# Shaping a minibinder for a carboxymuconolactone decarboxylase family protein

How does a small helical protein grip a surface where greasy side chains lie among charged ones? It has to cover the nonpolar patches without stranding polar groups away from water. That is the problem at this site on a carboxymuconolactone decarboxylase family protein from Nocardiaceae.

The target sequence: MPADQRERGLAMMDRVYGPGYHELVPPEEHSFPSAEETVRHLFGDIWSRPGLGMRERRLITIGATAMLGRADLLETQARGALLAGDLTAEELREIVLHLHFYVGWPNATSIMAAVEKVIRGS

The starting binder, 84 residues long: SLEDLARRLVPYFSPDAPADDPESRRRLEEFLREVEDEAGSSQVRQHVANGIRIARSDPSATPEERERAAAWYARQLLRLGRRR

Here is the predicted structure of the unmutated complex.
């Protein structure tokens, strides 16, 4: 049960962030309790619930990350979305434009830079 | 060197790791920049930064859990950095 949920979480992390991402996740015996809950519960259950699809969940997550001003996290999320084909470069730019009016100009500037960096590297 | 960075990574997992003061934040950013430069990869930098962030934000982790995590992240830094 917990082992099955962990394996589902790792597989979902690969879908969310890109193939092979699970290799960056520590084995359970080398992990933190909070990280294990994130893997098992957030990725192993919540991301796969049918009420919202992957695309919608990505949009919500990007919005939350942008509000925090975490351009590093946003870069990882945008890259995963492009790799999965769930969002296009044009849509990522539209997301940045939309969020300018919600997250404030300093955050908006940093997330714009993160998104353009990802697009250029793709 | 990657070996030097792997050794320097370990203290960030300690419960005694530097506080969130401006000087400590600058040192961490410099360390992460060195990791990115030496590994040739912003993804490796983000992986290390994520491990340190988790270590700093998880008050329930025991010293043993922290030590095991630090060892794993140090080994992963060497492994991922040598792939360049």
């Amino acid at each position: 049960m917990p082992a099955d949920q962990r394996e589902r979480g790792l597989a979902m992390m690969d879908r969310v962030y890109g193939p092979g991402y699970h290799e960056l996740v520590p084995p359970e015996e080398h992990s933190f309790p909070s990280a294990e809950e994130t893997v098992r519960h957030l990725f192993g259950d919540i991301w796969s619930r049918p009420g919202l699809g992957m695309r919608e969940r990505r949009l919500i997550t990007i919005g939350a990350t942008a509000m925090l001003g975490r351009a590093d996290l946003l870069e990882t999320q945008a890259r995963g979305a492009l790799l999965a084909g769930d969002l296009t470069a044009e849509e990522l730019r539209e997301i940045v434009l939309h969020l300018h009016f919600y997250v404030g100009w300093p955050n908006a500037t940093s997330i714009m830079a993160a998104v353009e960096k990802v697009i250029r590297g793709s | 060197s990657l070996e030097d960075l792997a050794r320097r990574l370990v203290p960030y997992f300690s419960p005694d790791a530097p506080a969130d003061d401006p000087e400590s934040r600058r040192r961490l950013e410099e360390f992460l920049r060195e990791v990115e430069d030496e590994a040739g990869s912003s993804q490796v930098r983000q992986h290390v930064a994520n491990g340190i962030r988790i270590a700093r934000s998880d008050p329930s982790a025991t010293p043993e859990e922290r030590e095991r995590a630090a060892a794993w992240y140090a080994r992963q830094l060497l492994r991922l950095g040598r792939r360049r």

None of these binders has been made or tested, and all structures and binding effects are predictions.

In the starting model, binder helices 1, 3 and 4 and a loop gather around target Phe32. Helix 4 also lies along target residues Leu24 to His30, while helix 3 reaches a more polar region around target Arg70 and Thr76. Each trial makes two replacements in the template, meaning the best binder so far.

1. After Gly51→Val/Ser60→Thr, how well does the binder bind? Probably far less well. Gly51 in helix 3 only grazes target Phe32, and Ser60 in the loop brushes target Pro33. The variant cannot be placed reliably on the target. Branched side chains may crowd these spots, but such light contacts explain little.

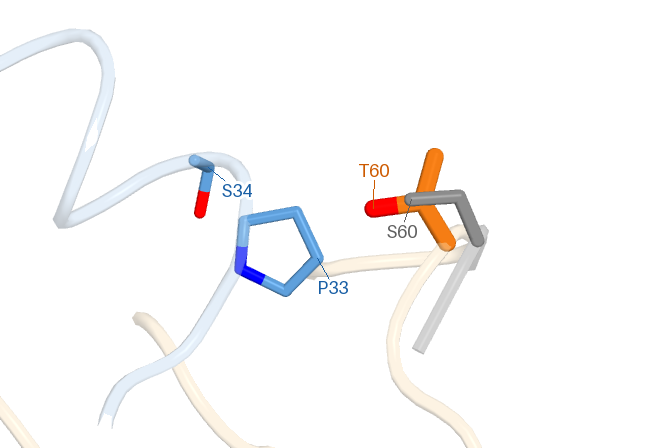
Ser60→Thr beside target Pro33 and Ser34, with the old side chain gray, the new one orange and target residues blue. Only one of the repeated predictions is pictured each time, with dashes for its possible hydrogen bonds; only those that persist from model to model count as bonds in the text.

2. How would Arg53→Gln/Arg66→Gln change engagement with the target? It is predicted to weaken it. Arg53 in helix 3 sits near target Arg70, positive against positive, while Arg66 in helix 4 rests on target Phe32. Losing that packing may outweigh any relief from repulsion.

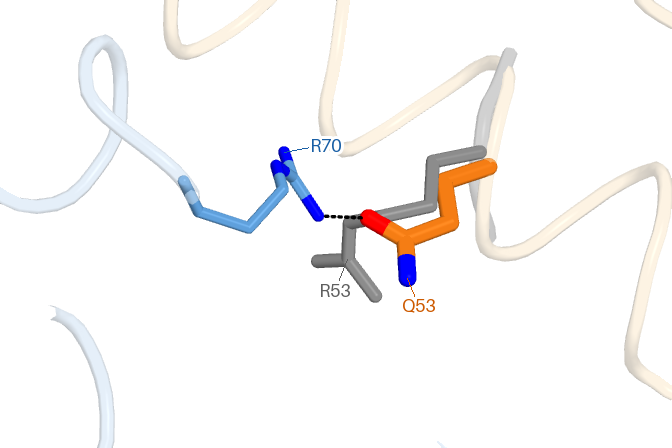
Arg53→Gln beside target Arg70.

3. Should we expect Arg53→Lys/Trp72→Phe to leave binding intact, or change it? Expect a large change for the worse. Trp72 in helix 4 spreads across target Leu24, Val25, Pro26, Pro27 and His30. Phenylalanine probably covers less of this stretch, and lysine keeps the positive charge at position 53.

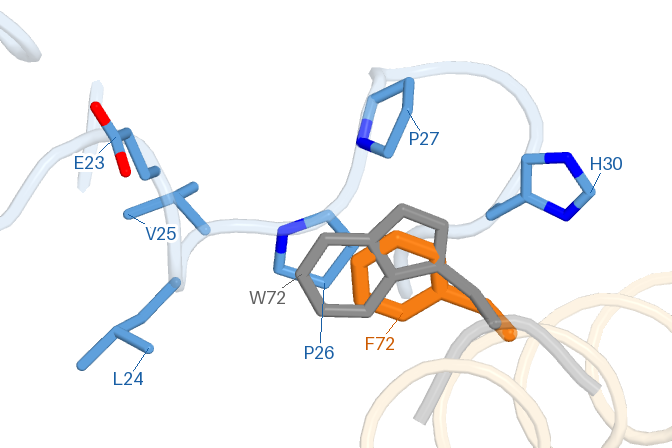
Trp72→Phe with target Glu23 through Pro27 and His30.

4. Is Ala55→Lys/Leu80→Thr likely to hurt the interaction? Yes, the predicted loss is large. Ala55 in helix 3 touches target Phe32, and Leu80 in helix 4 meets target Leu24. A long, charged lysine may fit poorly by the ring, while threonine offers less nonpolar surface than leucine.

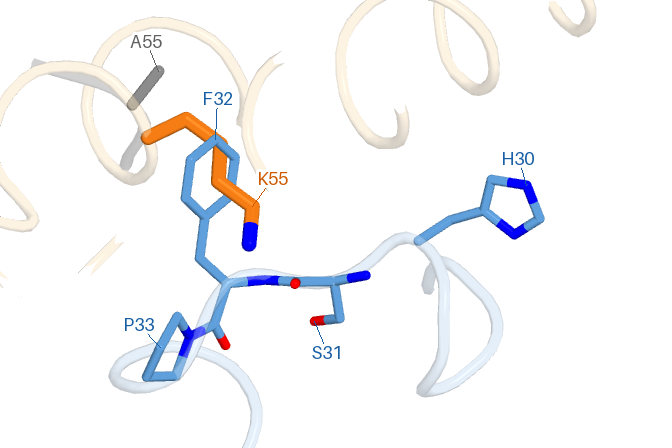
Ala55→Lys, overlaid on the template's pose, with target His30 through Pro33.

5. Is the Ser42→Asp/Trp72→Tyr variant a stronger binder than the template? No, it is modelled as far weaker. Ser42 in helix 3 skims target Glu75 and Lys117, so a negative charge there could be repelled or attracted. Tyrosine, like phenylalanine, lacks the breadth of tryptophan's two rings.

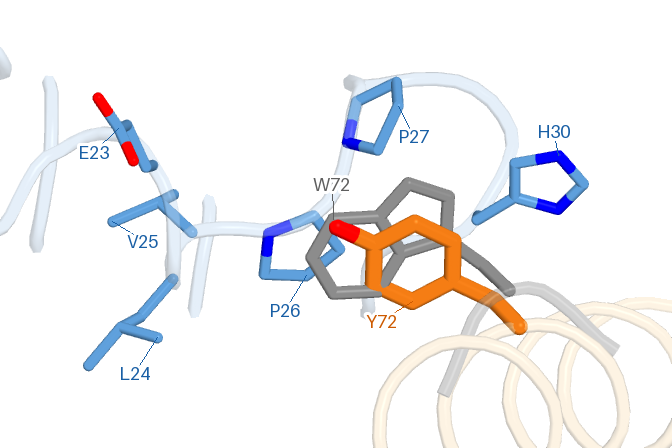
Trp72→Tyr with target Glu23 through Pro27 and His30.

6. After Phe13→Tyr/Gln46→Trp, how does binding fare? Probably much worse. Phe13 in helix 1 contacts target Phe32, and Gln46 in helix 3 hydrogen-bonds to target Glu75 and Thr76. Tryptophan may be too bulky to keep those bonds, or tyrosine's hydroxyl may disturb the aromatic packing.

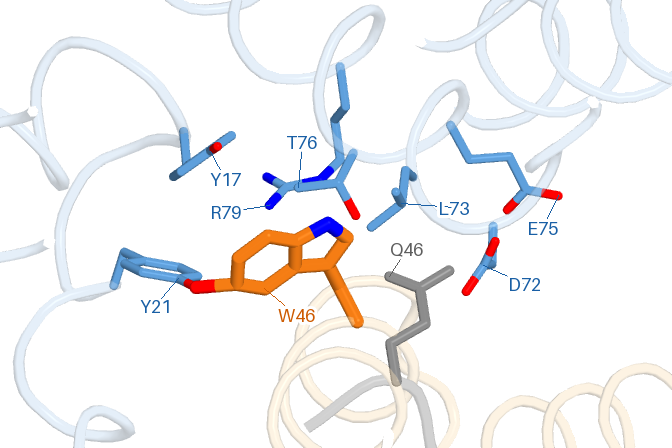
Gln46→Trp among target residues including Tyr21, Asp72, Glu75 and Thr76.

7. What would Ala69→Leu/Trp72→Ile do to engagement? It is predicted to weaken it sharply. Ala69 in helix 4 lies against target Phe32, where leucine may lack room. Isoleucine keeps position 72 greasy but gives up its flat face.

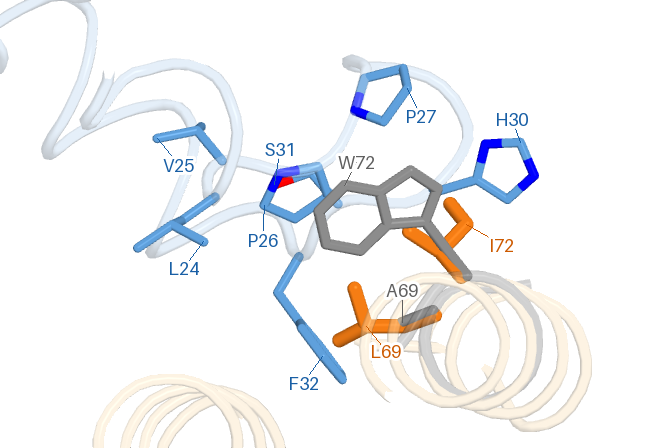
Ala69→Leu/Trp72→Ile, overlaid on the template's pose, with target Leu24 through Pro27 and His30 through Phe32.

8. Should binding stay intact with His47→Gln/Asp58→Asn? No, it is expected to decline. His47 in helix 3 leans on target Leu24 and hydrogen-bonds to its backbone. Asp58 in the loop touches target Phe32 and bonds to both the backbone and side chain of target Ser34. Neutral asparagine may accept those bonds less well.

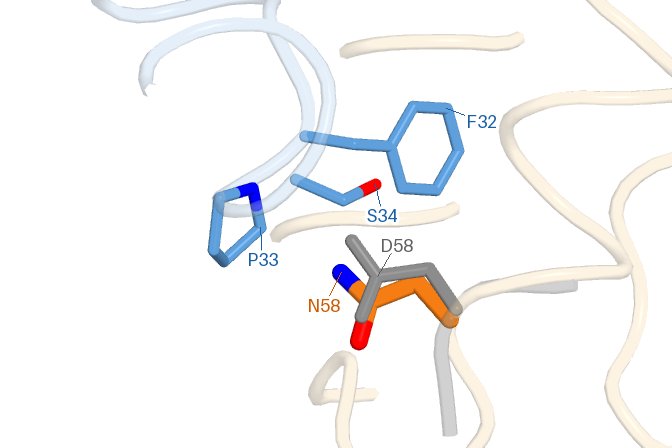
Asp58→Asn, overlaid on the template's pose, with target Phe32, Pro33 and Ser34.

9. Is Asp58→Asn/Tyr73→Met likely to harm the interaction? Yes, badly, according to the prediction. This time the asparagine comes with the loss of Tyr73, whose ring extends from helix 4 to target Pro26. Aromatic faces suit proline, and flexible methionine may be a poor substitute.

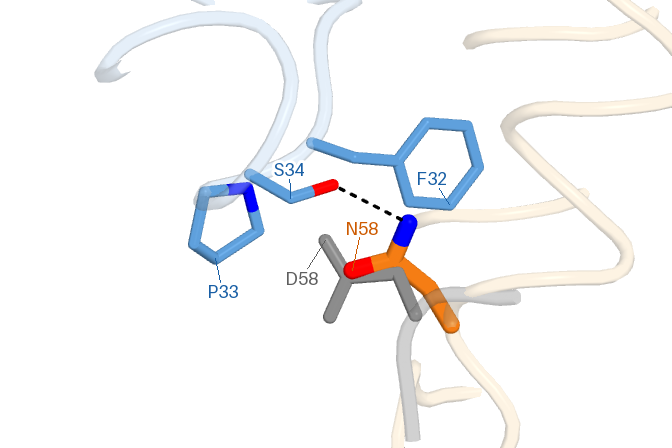
Asp58→Asn beside target Phe32, Pro33 and Ser34.

10. Does Ala61→Leu/Trp72→His make a stronger binder? No, computed binding is far weaker. Ala61 in the loop is another small neighbor of target Phe32, so crowding is again plausible. Histidine offers a smaller, more polar ring than tryptophan.

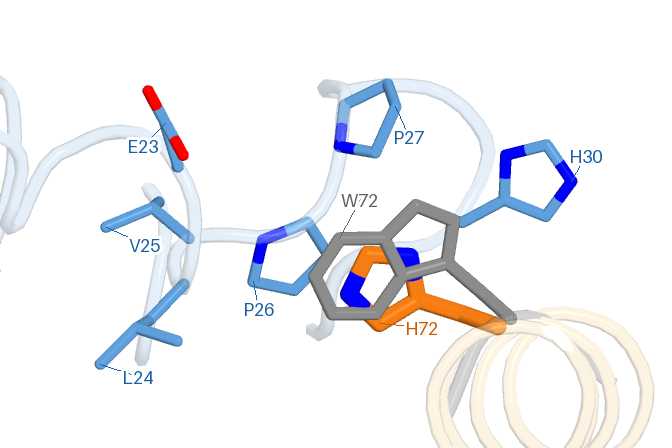
Trp72→His, overlaid on the template's pose, with target Glu23 through Pro27 and His30.

11. After Arg27→Ser/Trp72→Phe, how well does the binder hold on? Probably less well than the template. Arg27 in helix 2 has no lasting contact with the target, which points toward the smaller ring at position 72. An effect of serine on the binder's own fold remains possible.

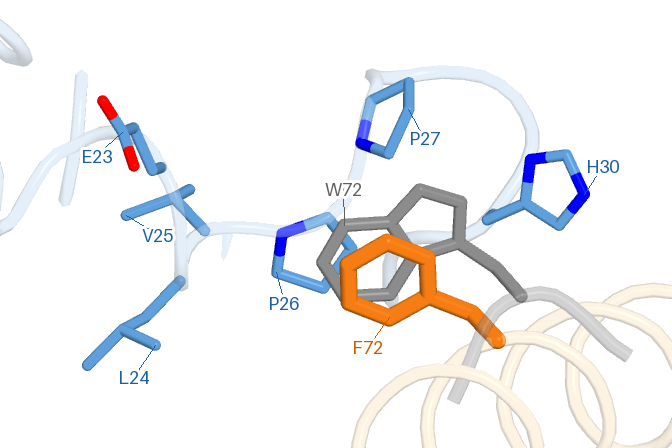
Trp72→Phe beside target Glu23 through Pro27 and His30.

12. How would His47→Val/Glu65→Gln change engagement? It is predicted to strengthen it greatly. Val47 still rests against target Leu24, without histidine's hydrogen bond, and Gln65 in helix 4 touches target Pro33 just as glutamate does. Valine may be a better nonpolar partner, or shedding a charge may help, but the contacts alone do not explain the gain. This variant becomes the template.

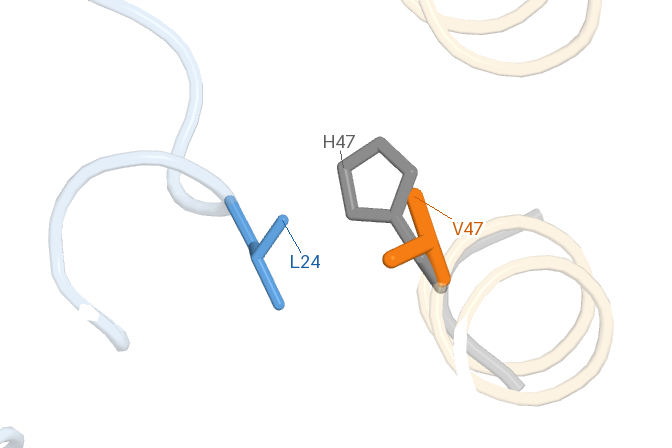
His47→Val beside target Leu24.

13. Should we expect Arg53→Tyr/Trp72→Arg to preserve binding, or change it? Expect it to become much worse. Tyrosine removes the charge facing target Arg70, but arginine brings one to the largely nonpolar stretch that tryptophan covers. No dependable bound arrangement emerges to show which matters more.

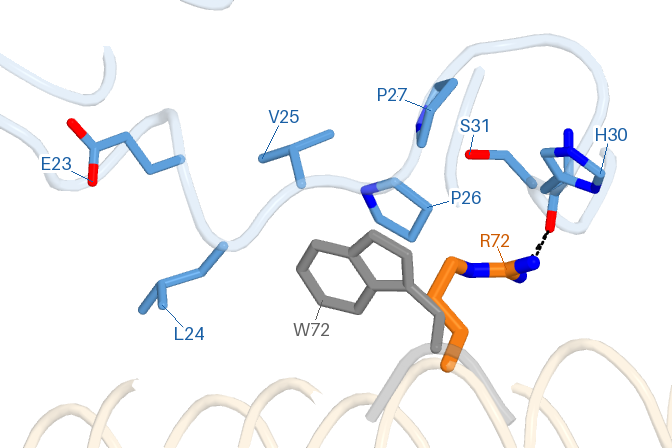
Trp72→Arg with target Glu23 through Pro27, His30 and Ser31.

14. Is Gln43→Ile/Arg53→Leu likely to hurt? Yes, predicted binding falls steeply. In the template, Gln43 of helix 3 contacts target Leu24, and branched isoleucine may fit differently. Removing the charge at position 53 is again not enough to produce a gain.

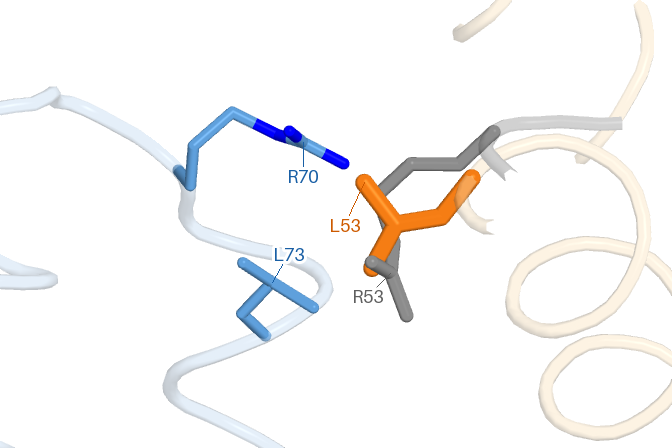
Arg53→Leu beside target Arg70 and Leu73.

15. Is the Arg53→Tyr/Ala55→Val variant stronger than the template? No, it is modelled as much weaker. Tyr53 hardly reaches target Arg70. Val55 still meets target Phe32, but the binder shifts, and its Phe13, Asp58 and Ala61 all lose contact with that ring. Valine's extra bulk may be prying the cluster apart.

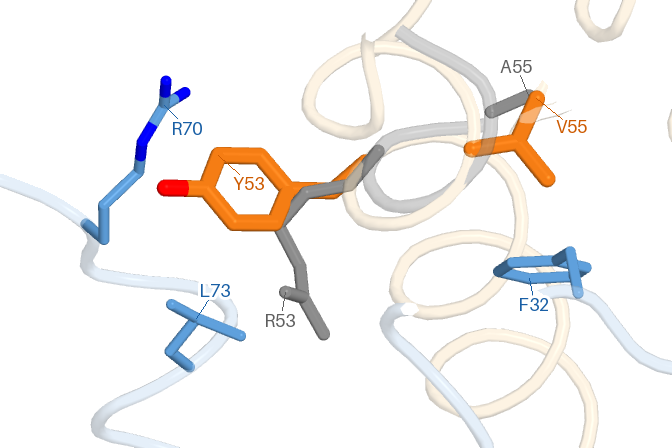
Arg53→Tyr/Ala55→Val with target Phe32, Arg70 and Leu73.

16. After Ala69→Thr/Arg75→Tyr, how good is binding? Probably far poorer. Arg75 in helix 4 makes only glancing contact with target His30. The likelier cause is threonine, which puts a branch and a hydroxyl where alanine meets target Phe32, though the two replacements are not tried separately.

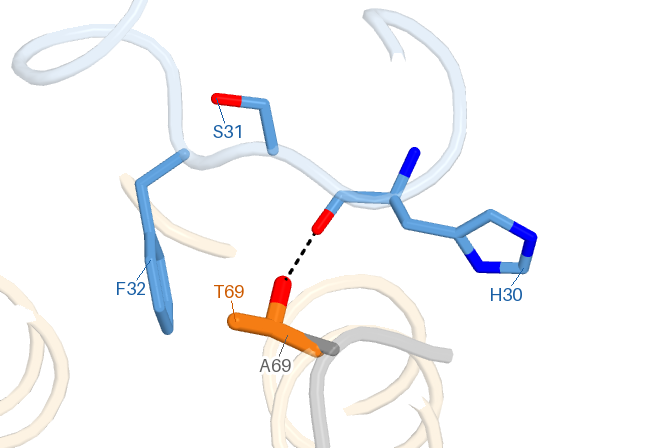
Ala69→Thr beside target His30, Ser31 and Phe32.

17. How would Gln43→Leu/Trp72→Leu affect engagement? It is expected to weaken it greatly. Both original residues touch target Leu24. Leucine is a reasonable chemical partner for that residue, but it probably cannot span from there to target His30 as tryptophan does.

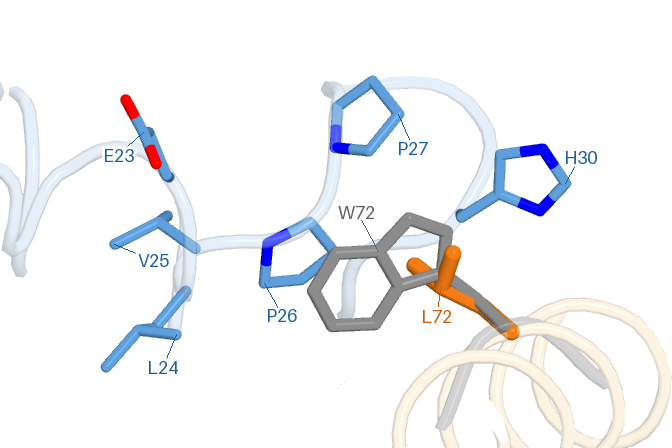
Trp72→Leu, overlaid on the template's pose, with target Glu23 through Pro27 and His30.

18. Should we expect Gln46→His/Arg53→His to leave binding intact, or change it? Expect a large change for the better. The template's Gln46 hydrogen-bonds only to target Thr76. His46 bonds to target Tyr21, Asp72 and Thr76 while nestling against Tyr21, Leu73 and Thr76, so a compact polar ring seems to suit this mixed patch. His53, probably mostly neutral, lies against target Arg70 in place of a like charge. Nearby, binder Ala49 gains contact with target Asp72, and binder Asn50 bonds to target Arg70. Either replacement may contribute, and both enter the template.

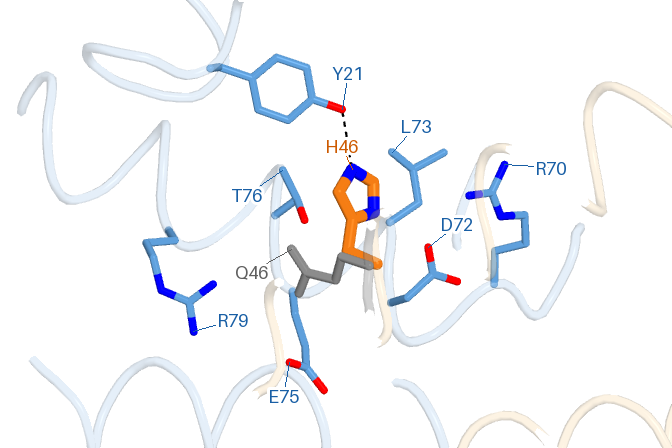
Gln46→His among target residues including Tyr21, Asp72, Leu73 and Thr76.

19. Is Asp58→Ser/Ala69→Met likely to damage the interaction? Yes, the predicted damage is large. Both new residues touch target Phe32, and Ser58 bonds to the side chain of target Ser34, but the backbone bond is gone. Binder Phe13 loses target Phe32, binder Ile54 loses target Ala35, and binder Gln65 moves from target Pro33 to Phe32. A looser loop, a bulkier methionine or both may rearrange the cluster.

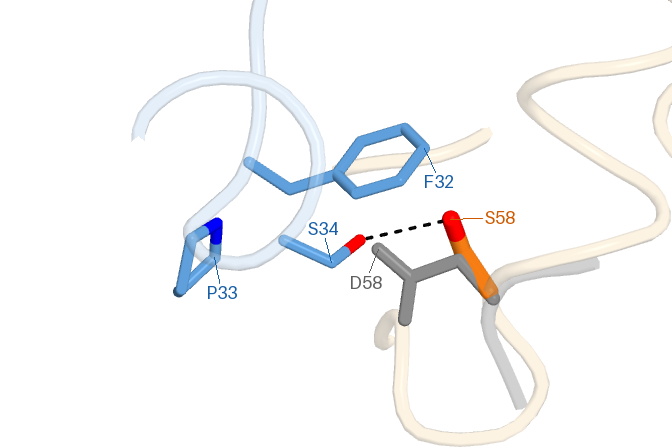
Asp58→Ser beside target Phe32, Pro33 and Ser34.

The best design overall comes from trial 18 and carries Gln46→His/His47→Val/Arg53→His/Glu65→Gln. Its interface is modelled with confidence, and it is predicted to bind far better than the start.

Its sequence: SLEDLARRLVPYFSPDAPADDPESRRRLEEFLREVEDEAGSSQVRHVVANGIHIARSDPSATPEQRERAAAWYARQLLRLGRRR

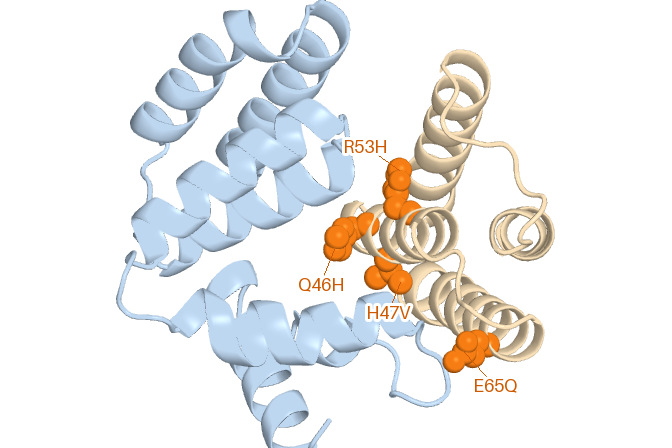
The final complex, with the target pale blue, the binder pale orange and the side chains that differ from the start as orange spheres.

What does this target want from a binder? Because replacements always come in pairs, lessons about single positions are inferences. Around target Phe32, the predictions favor a snug cradle of binder Phe13, Ile54 and Arg66, with small alanines at 55, 61 and 69, and Asp58 hydrogen-bonding to target Ser34. Along target Leu24 to His30, they favor the broad aromatic faces of binder Trp72 and Tyr73.

The predicted gains come from a compact nonpolar valine at 47 paired with a neutral glutamine at 65, and from histidines at 46 and 53, one combining hydrogen bonds with packing and the other lying against target Arg70. The predictions argue against enlarging the three alanines, giving up Asp58 or Trp72, or assuming that any uncharged residue at 53 will help.